Editing a minibinder against an HxlR-type protein from Streptomyces

A tyrosine on one helix of the target stood out at this site, among nonpolar side chains and several arginines. The target was an HTH hxlR-type domain-containing protein from Streptomyces, and the binder was a helical chain of 87 residues. All structures and outcomes here are a model's predictions, plausible but never measured.

Target: MQRMADRPIAKVLDTLSRRWSIPVIYAVAEGRCRFNDLHRHLEGINHKVLIETVYRLQRDGYLDGPLTAPGGRGRTEAPPYALTGLGWQLWGLIEDIDKWSKEREQYLVRAPAEFDRLAR

Starting binder: SKEELMEELEDMAEDFFAQAEKASGEIKEDYLIAAGFMLNARDMLAELLEEEEEEEEEEAEELAEEVEEYLKEARKYPKELLKKLEQ

In silico complex, binder last:
């Protein structure tokens, strides 16, 4: 029997729930391809968190970079970060969720407020 | 020199990759993250050398400060990995 935690949607949600995954995906989609450029653009992230974030995005198949390009490991310079085909598909899903939530912001705000008012 | 440090970082990254091939689970993950730290430090030093050659003094000073802070963080990471291996 498959638990919710074992389903593919849970893996995707785990990726998206990390604070910096979406900001990194957006920054790379905009063409920021060097580690230091990402760090400068993403105000407030420290180096350790950024390196762990790009590590996991590479491991999960959303990002190409130093750890996914074997020729890059054997070269004198690290390859730039770039979204994979899967990464671009995830970016599109994030855009859809963002659009959906913005269009419904009024309802998303009202529902908890109304619940809290009635539950007094 | 900065070039010598870049070579050392590359060598350290290759050592971590070799150790990752022999490891599994969380330990393998930690080795790969450490290798990533070394390669990104190498890349930042290469960028700094380019800014210095182009005589972009303000940009080079800012980047040098970022490199120094990054290297302090990267050096701590291998030490934490060694502690986990002793467990």
């Amino acid at each position: 029997m498959q638990r919710m935690a074992d389903r593919p949607i849970a893996k995707v949600l785990d990726t998206l729930s990390r604070r910096w995954s979406i900001p990194v995906i957006y920054a790379v989609a905009e063409g920021r391809c060097r580690f230091n450029d990402l760090h400068r653009h993403l105000e407030g992230i420290n180096h350790k968190v950024l390196i762990e974030t790009v590590y996991r995005l590479q491991r999960d198949g959303y990002l190409d970079g130093p750890l996914t390009a074997p020729g890059g490991r054997g070269r004198t310079e690290a390859p730039p970060y770039a979204l994979t085909g899967l990464g671009w598909q995830l970016w599109g899903l994030i855009e859809d969720i963002d659009k959906w939530s913005k269009e419904r912001e009024q309802y998303l705000v009202r529902a908890p407020a109304e619940f809290d008012r009635l539950a007094r | 020199s900065k070039e010598e440090l870049m070579e050392e970082l590359e060598d350290m990254a290759e050592d971590f990759f070799a150790q990752a091939e022999k490891a599994s689970g969380e330990i393998k993950e930690d080795y790969l993250i450490a290798a990533g730290f070394m390669l990104n430090a190498r890349d930042m030093l290469a960028e700094l050398l380019e800014e210095e050659e182009e005589e972009e003094e303000e940009e080079a000073e800012e980047l040098a400060e970022e490199v120094e802070e990054y290297l302090k963080e990267a050096r701590k990471y291998p030490k934490e990995l060694l502690k986990k291996l002793e467990q």

That tyrosine, target Y55, lay against E29, L32 and I33 of the binder's helix 2, while helix 3 reached target F35, N36, R40, H47 and K48. Each design was made by editing the binder of the incumbent, the best design so far, and was compared with it.

F37Y and L39A, both in helix 2, were expected to hurt, and the complex could not be placed reliably. F37 had rested against target K48 and I51, while L39 only grazed P66 and A78. A hydroxyl may be unwelcome beside I51, but neither edit was tested alone.

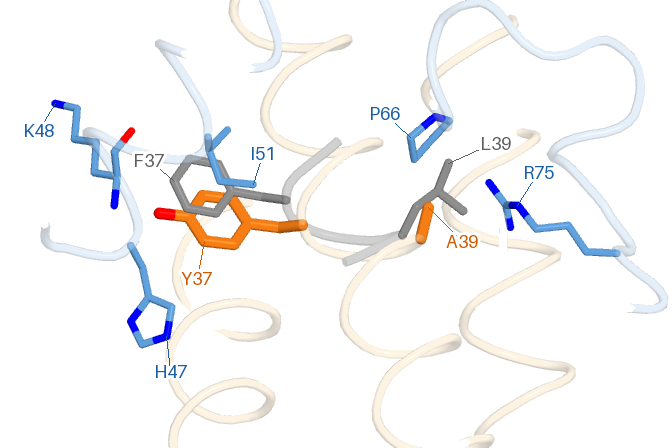
F37Y and L39A near target K48, I51 and P66, with old side chains in gray, new ones in orange and target residues in blue. Throughout, dashed lines are the polar contacts of just the one model drawn; the description keeps to bonds found in a majority of the models.

E73S, in helix 3, was expected to help and became the incumbent. The glutamate had only brushed target K48, whereas serine sat against H47 and hydrogen-bonded to it. Binder F37 also reached H47 and E29 gained a salt bridge to target R59, although N40 and R42 lost some contacts. A short polar side chain probably let the helix settle beside the histidine.

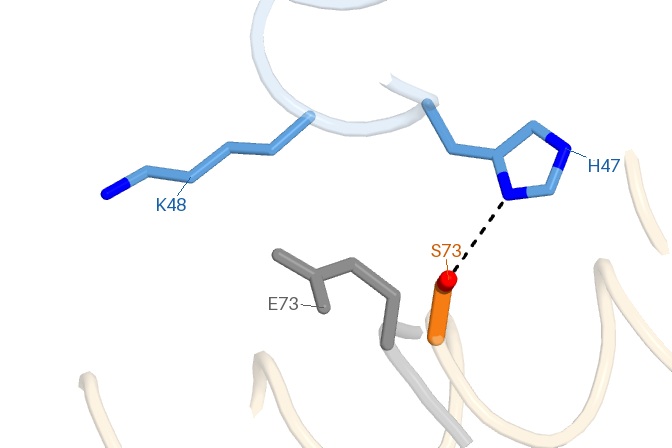
E73S with target H47 and K48.

Y77W, further along helix 3, was expected to hurt badly, leaving the binding mode uncertain. The tyrosine had leaned on target K48, where the larger indole may not have fitted.

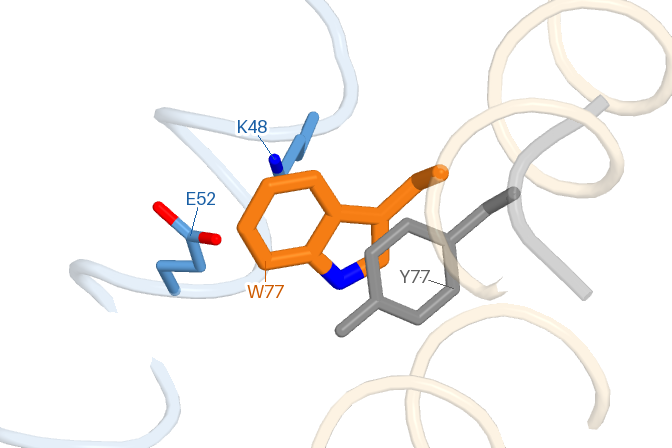
Y77W laid onto the earlier design's pose, with target K48 and E52.

For E29D with E50P, both in helix 2, the expectation was serious harm, and no dependable pose emerged. E29 had touched target Y55 and paired with R56 and R59, while E50 had no lasting partner. Aspartate shortens the reach and proline disrupts helices, so either could have contributed.

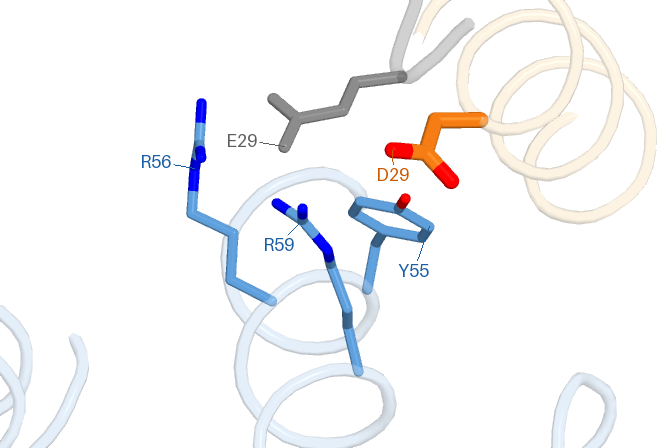
E29D with target Y55, R56 and R59.

F17L in helix 1 and F37R in helix 2 were expected to hurt greatly, with the docking left in doubt. F17 had met target L67 and R73, and F37 had covered H47, K48 and I51. Arginine plausibly clashed with the charge of K48 and made a poor partner for I51, though its effect was not isolated.

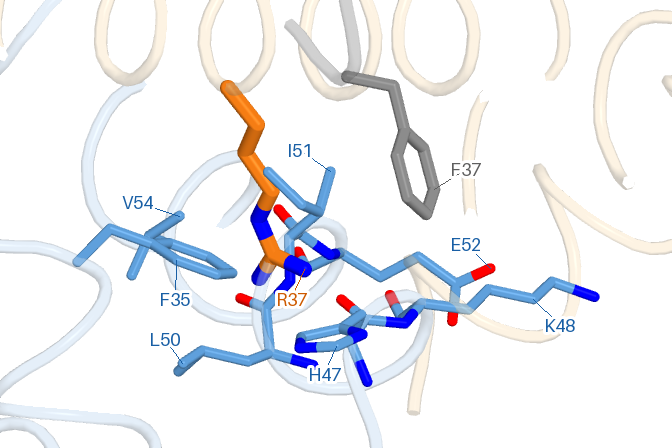
F37R laid onto the earlier design's pose, with target H47, K48 and I51 among the residues drawn.

E69L, in helix 3, was expected to hurt and gave no trustworthy pose. The glutamate had lain against target H47, which may prefer a polar neighbour at this position.

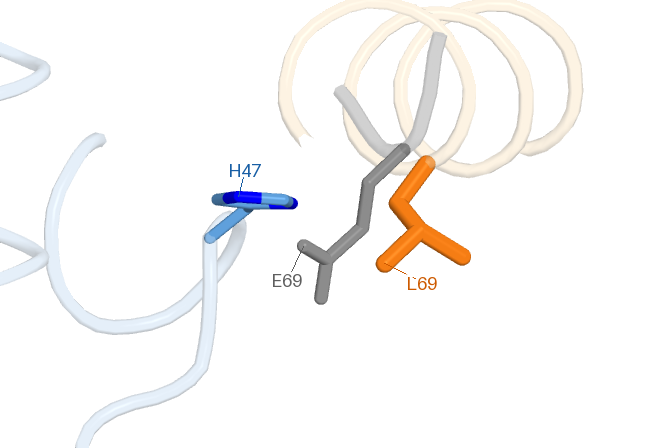
E69L with target H47.

L39Q and R42Q, in helix 2, were expected to hurt severely, and the model could not settle on a complex. L39 had lacked a regular partner, and R42 had hydrogen-bonded to the backbone of target G72. Those contacts did little to explain so large a loss.

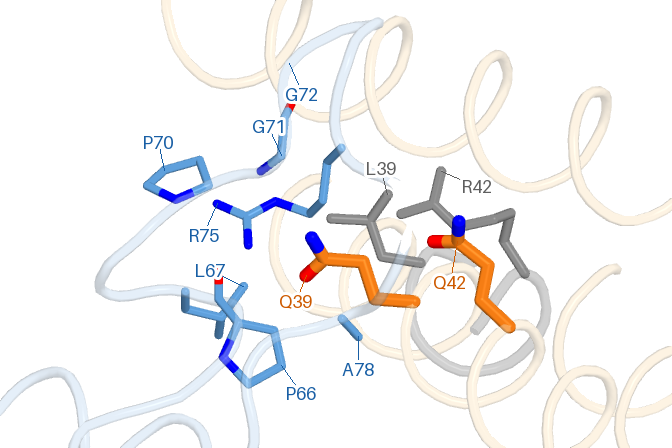
L39Q and R42Q beside the target loop, including P66, L67 and G72.

L39Y and R42A, at the same positions, were expected to help, and both were kept. Alanine gave up the bond to target G72, but tyrosine reached P66, L67 and R73, probably because a broad ring suits that loop's nonpolar surfaces. The pose shifted: binder N40 hydrogen-bonded to target Y81, and D43 and E47 engaged R34, while contacts with R59, E52 and H47 were lost. The credit belonged to the pair.

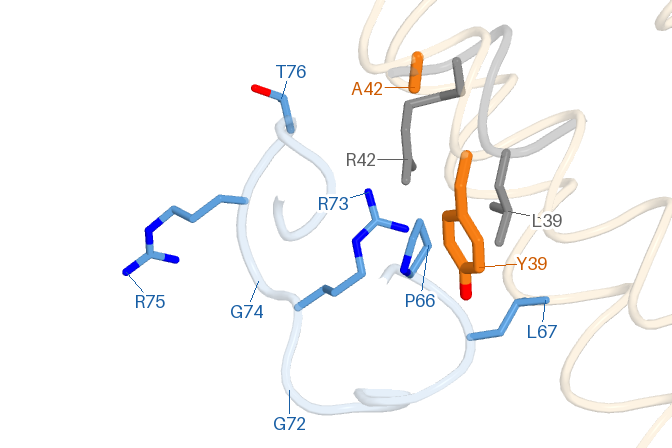
L39Y and R42A with target P66, L67, G72 and R73.

F17V, in helix 1, was expected to help and joined the incumbent. Phenylalanine had pressed against target L67 and P70, while valine merely skimmed L67. Less contact did not explain the gain, although a smaller residue may have eased crowding by the loop.

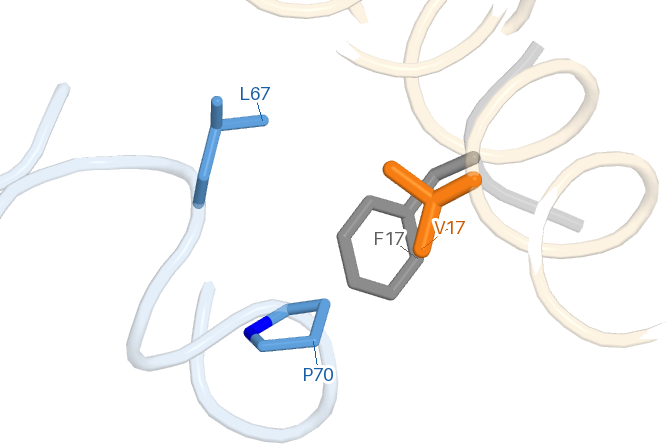
F17V with target L67 and P70.

N40M in helix 2 with Y77I in helix 3 was expected to do heavy harm, and the pose became unreliable. N40 had touched target F35 and hydrogen-bonded to Y81, whereas Y77 only brushed I51. Methionine cannot replace the amide's bonding, but Y77I could also have mattered.

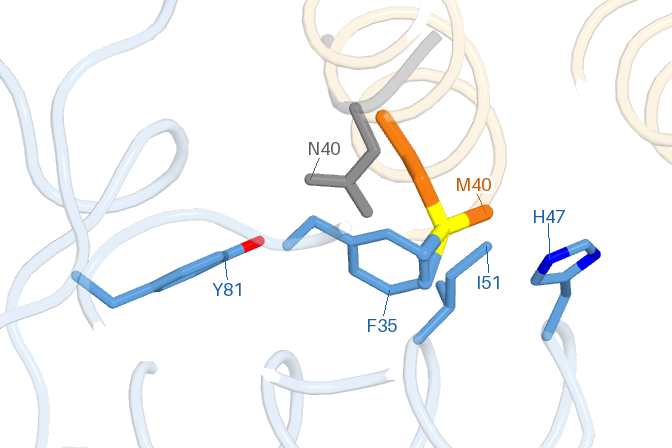
N40M with target F35, H47, I51 and Y81.

E50M, in helix 2, was expected to hurt. The glutamate's salt bridge to target R34 disappeared, and methionine found no lasting partner. Binder E47 took up a bridge to R34, apparently without making up the loss.

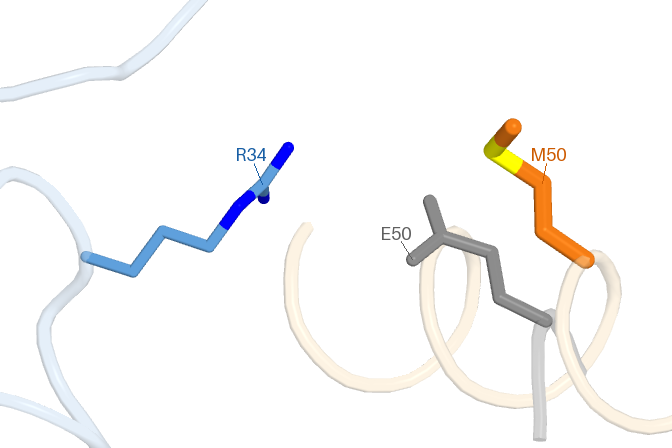
E50M with target R34.

E29F, in helix 2, was expected to hurt a great deal, with no credible placement of the binder. Glutamate had combined contact with target Y55 and a salt bridge to R56. A bulky, uncharged ring probably served that basic patch poorly.

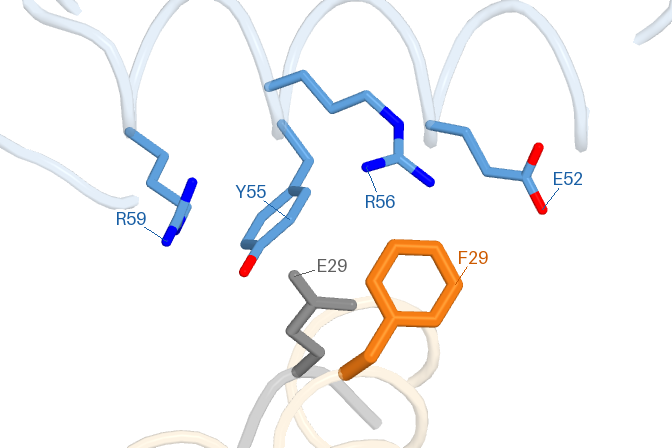
E29F with target E52, Y55, R56 and R59.

Together, E29D and Y39I in helix 2 were expected to hurt. Aspartate stayed on target Y55, added a hydrogen bond to it and traded R56 for R59. Isoleucine kept target P66 but exchanged L67 and R73 for G74 and A78. Binder I33 and F37 gained contacts, while E50 lost target R34 and Y70 lost I51. Poorer cover of L67 was one possible cause among several.

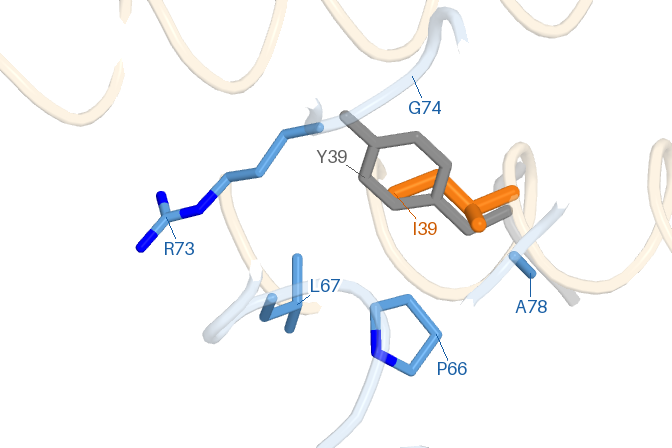
Y39I with target P66, L67, R73, G74 and A78.

E50K in helix 2 and L63I in helix 3 were expected to hurt. Position 63 went from grazing target N36 and R40 to grazing R40 alone, and lysine forfeited the salt bridge to R34. As with E50M, the missing acid was the likelier cause.

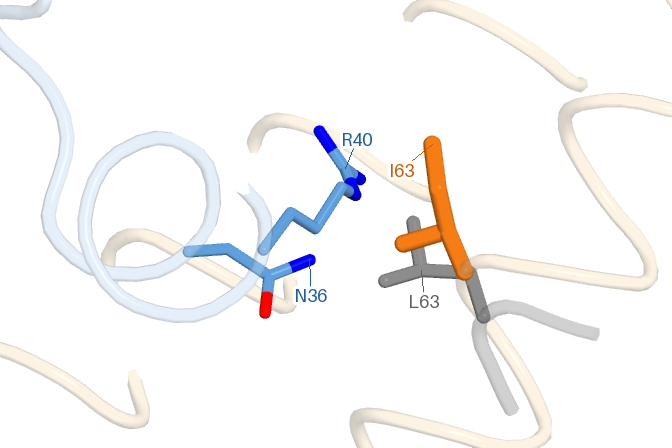
L63I with target N36 and R40.

From E47L in helix 2 and S73Q in helix 3, major harm was expected, and the complex was poorly defined. E47 had lain along target R34, and S73 lightly touched H47. The pair removed an acid beside an arginine and restored bulk beside the histidine, and either might have been costly.

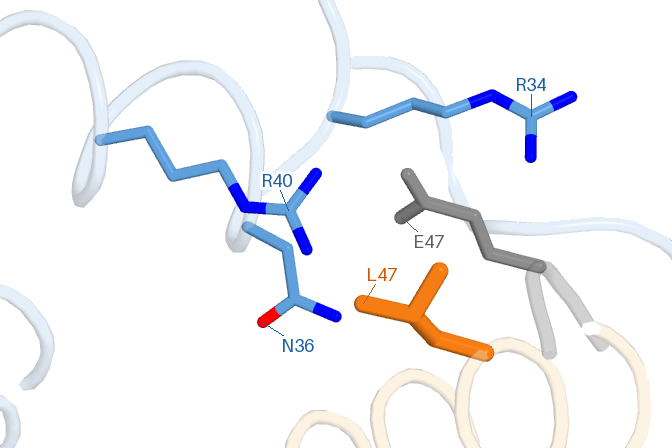
E47L with target R34, N36 and R40.

G36L in helix 2 and E66D in helix 3 were expected to help, and both were carried forward. Glycine had scarcely reached target L67, but leucine nestled among I51, V54, Y55, P66 and L67. Aspartate retained the hydrogen bond to target N36 and the salt bridge to R40 while fitting more closely against N36, and binder E62 also paired with R40. Filling a nonpolar hollow was the most plausible benefit, although the edits were never separated.

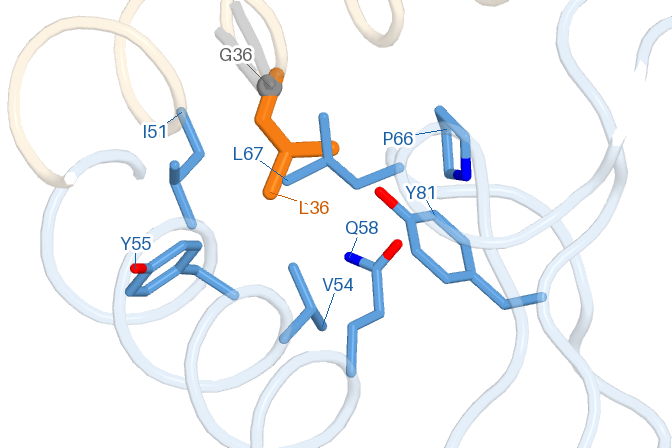
G36L with target I51, V54, Y55, P66 and L67.

Y70H, in helix 3, was expected to hurt. Histidine kept the tyrosine's contacts with target F35, H47 and I51 and added a hydrogen bond to H47, while binder N40 reached I51. These gains did not explain the result; perhaps the smaller, more polar ring covered the patch less well.

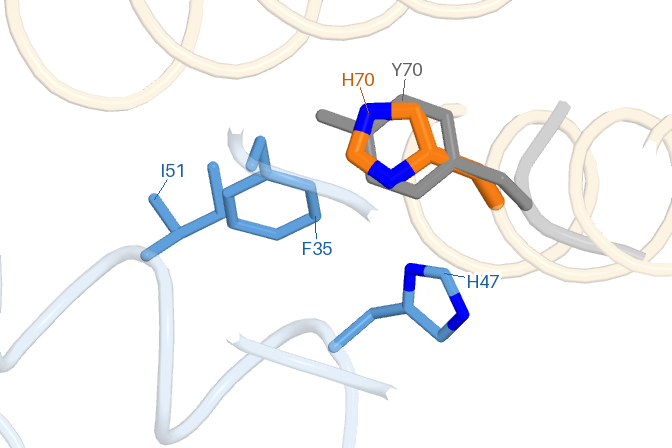
Y70H with target F35, H47 and I51.

E14Q in helix 1 and S24E in a binder loop were expected to make little difference, so the incumbent stayed. Glutamine lost the salt bridge to target R75, and position 24 had no regular partner before or after. That bridge seemed dispensable, possibly because binder E7 and D11 also paired with R75.

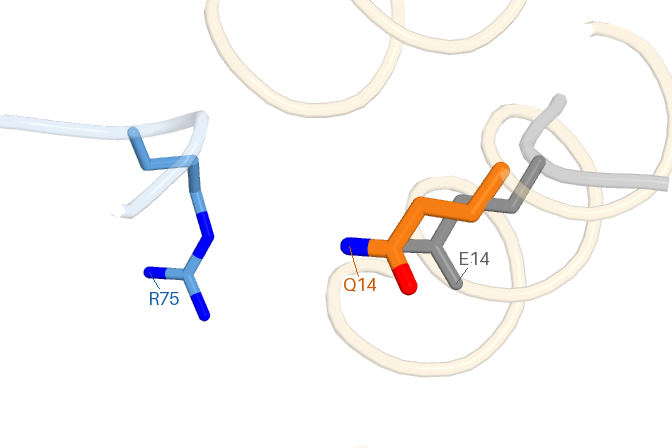
E14Q with target R75.

The best design overall carried F17V, G36L, L39Y, R42A, E66D and E73S. It was predicted to be far better than the start, with a confidently modelled interface.

Final binder: SKEELMEELEDMAEDFVAQAEKASGEIKEDYLIAALFMYNAADMLAELLEEEEEEEEEEAEELAEDVEEYLKSARKYPKELLKKLEQ

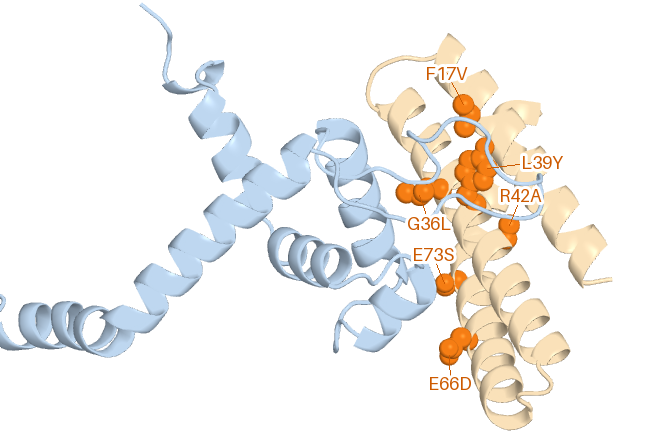
The whole final complex, with the target in pale blue, the binder in pale orange and side chains that differ from the start as orange spheres.

The predictions favored a nonpolar centre on the binder's helix 2: leucine at 36 in the hollow beside target V54 and Y55, L32 and I33 against Y55, F37 against I51, and tyrosine at 39 over P66 and L67. From helix 3, tyrosine suited position 70, covering target F35, H47 and I51. The preferences at 36, 37 and 39 rested on paired edits.

Around that centre, the model favored acids facing the target's arginines: binder D43, E47 and especially E50 near R34, and E59, E62 and D66 near R40. It also favored glutamate at 29 beside target Y55 and at 69 beside H47, an amide at 40 for Y81, and small side chains at 17 and 73. The changes to avoid, on these predictions, were hydrophobic replacements for binder E29, E50 or E69, tryptophan at 77 and histidine at 70, and, less certainly, a positive charge at 37 or 50 and proline within helix 2.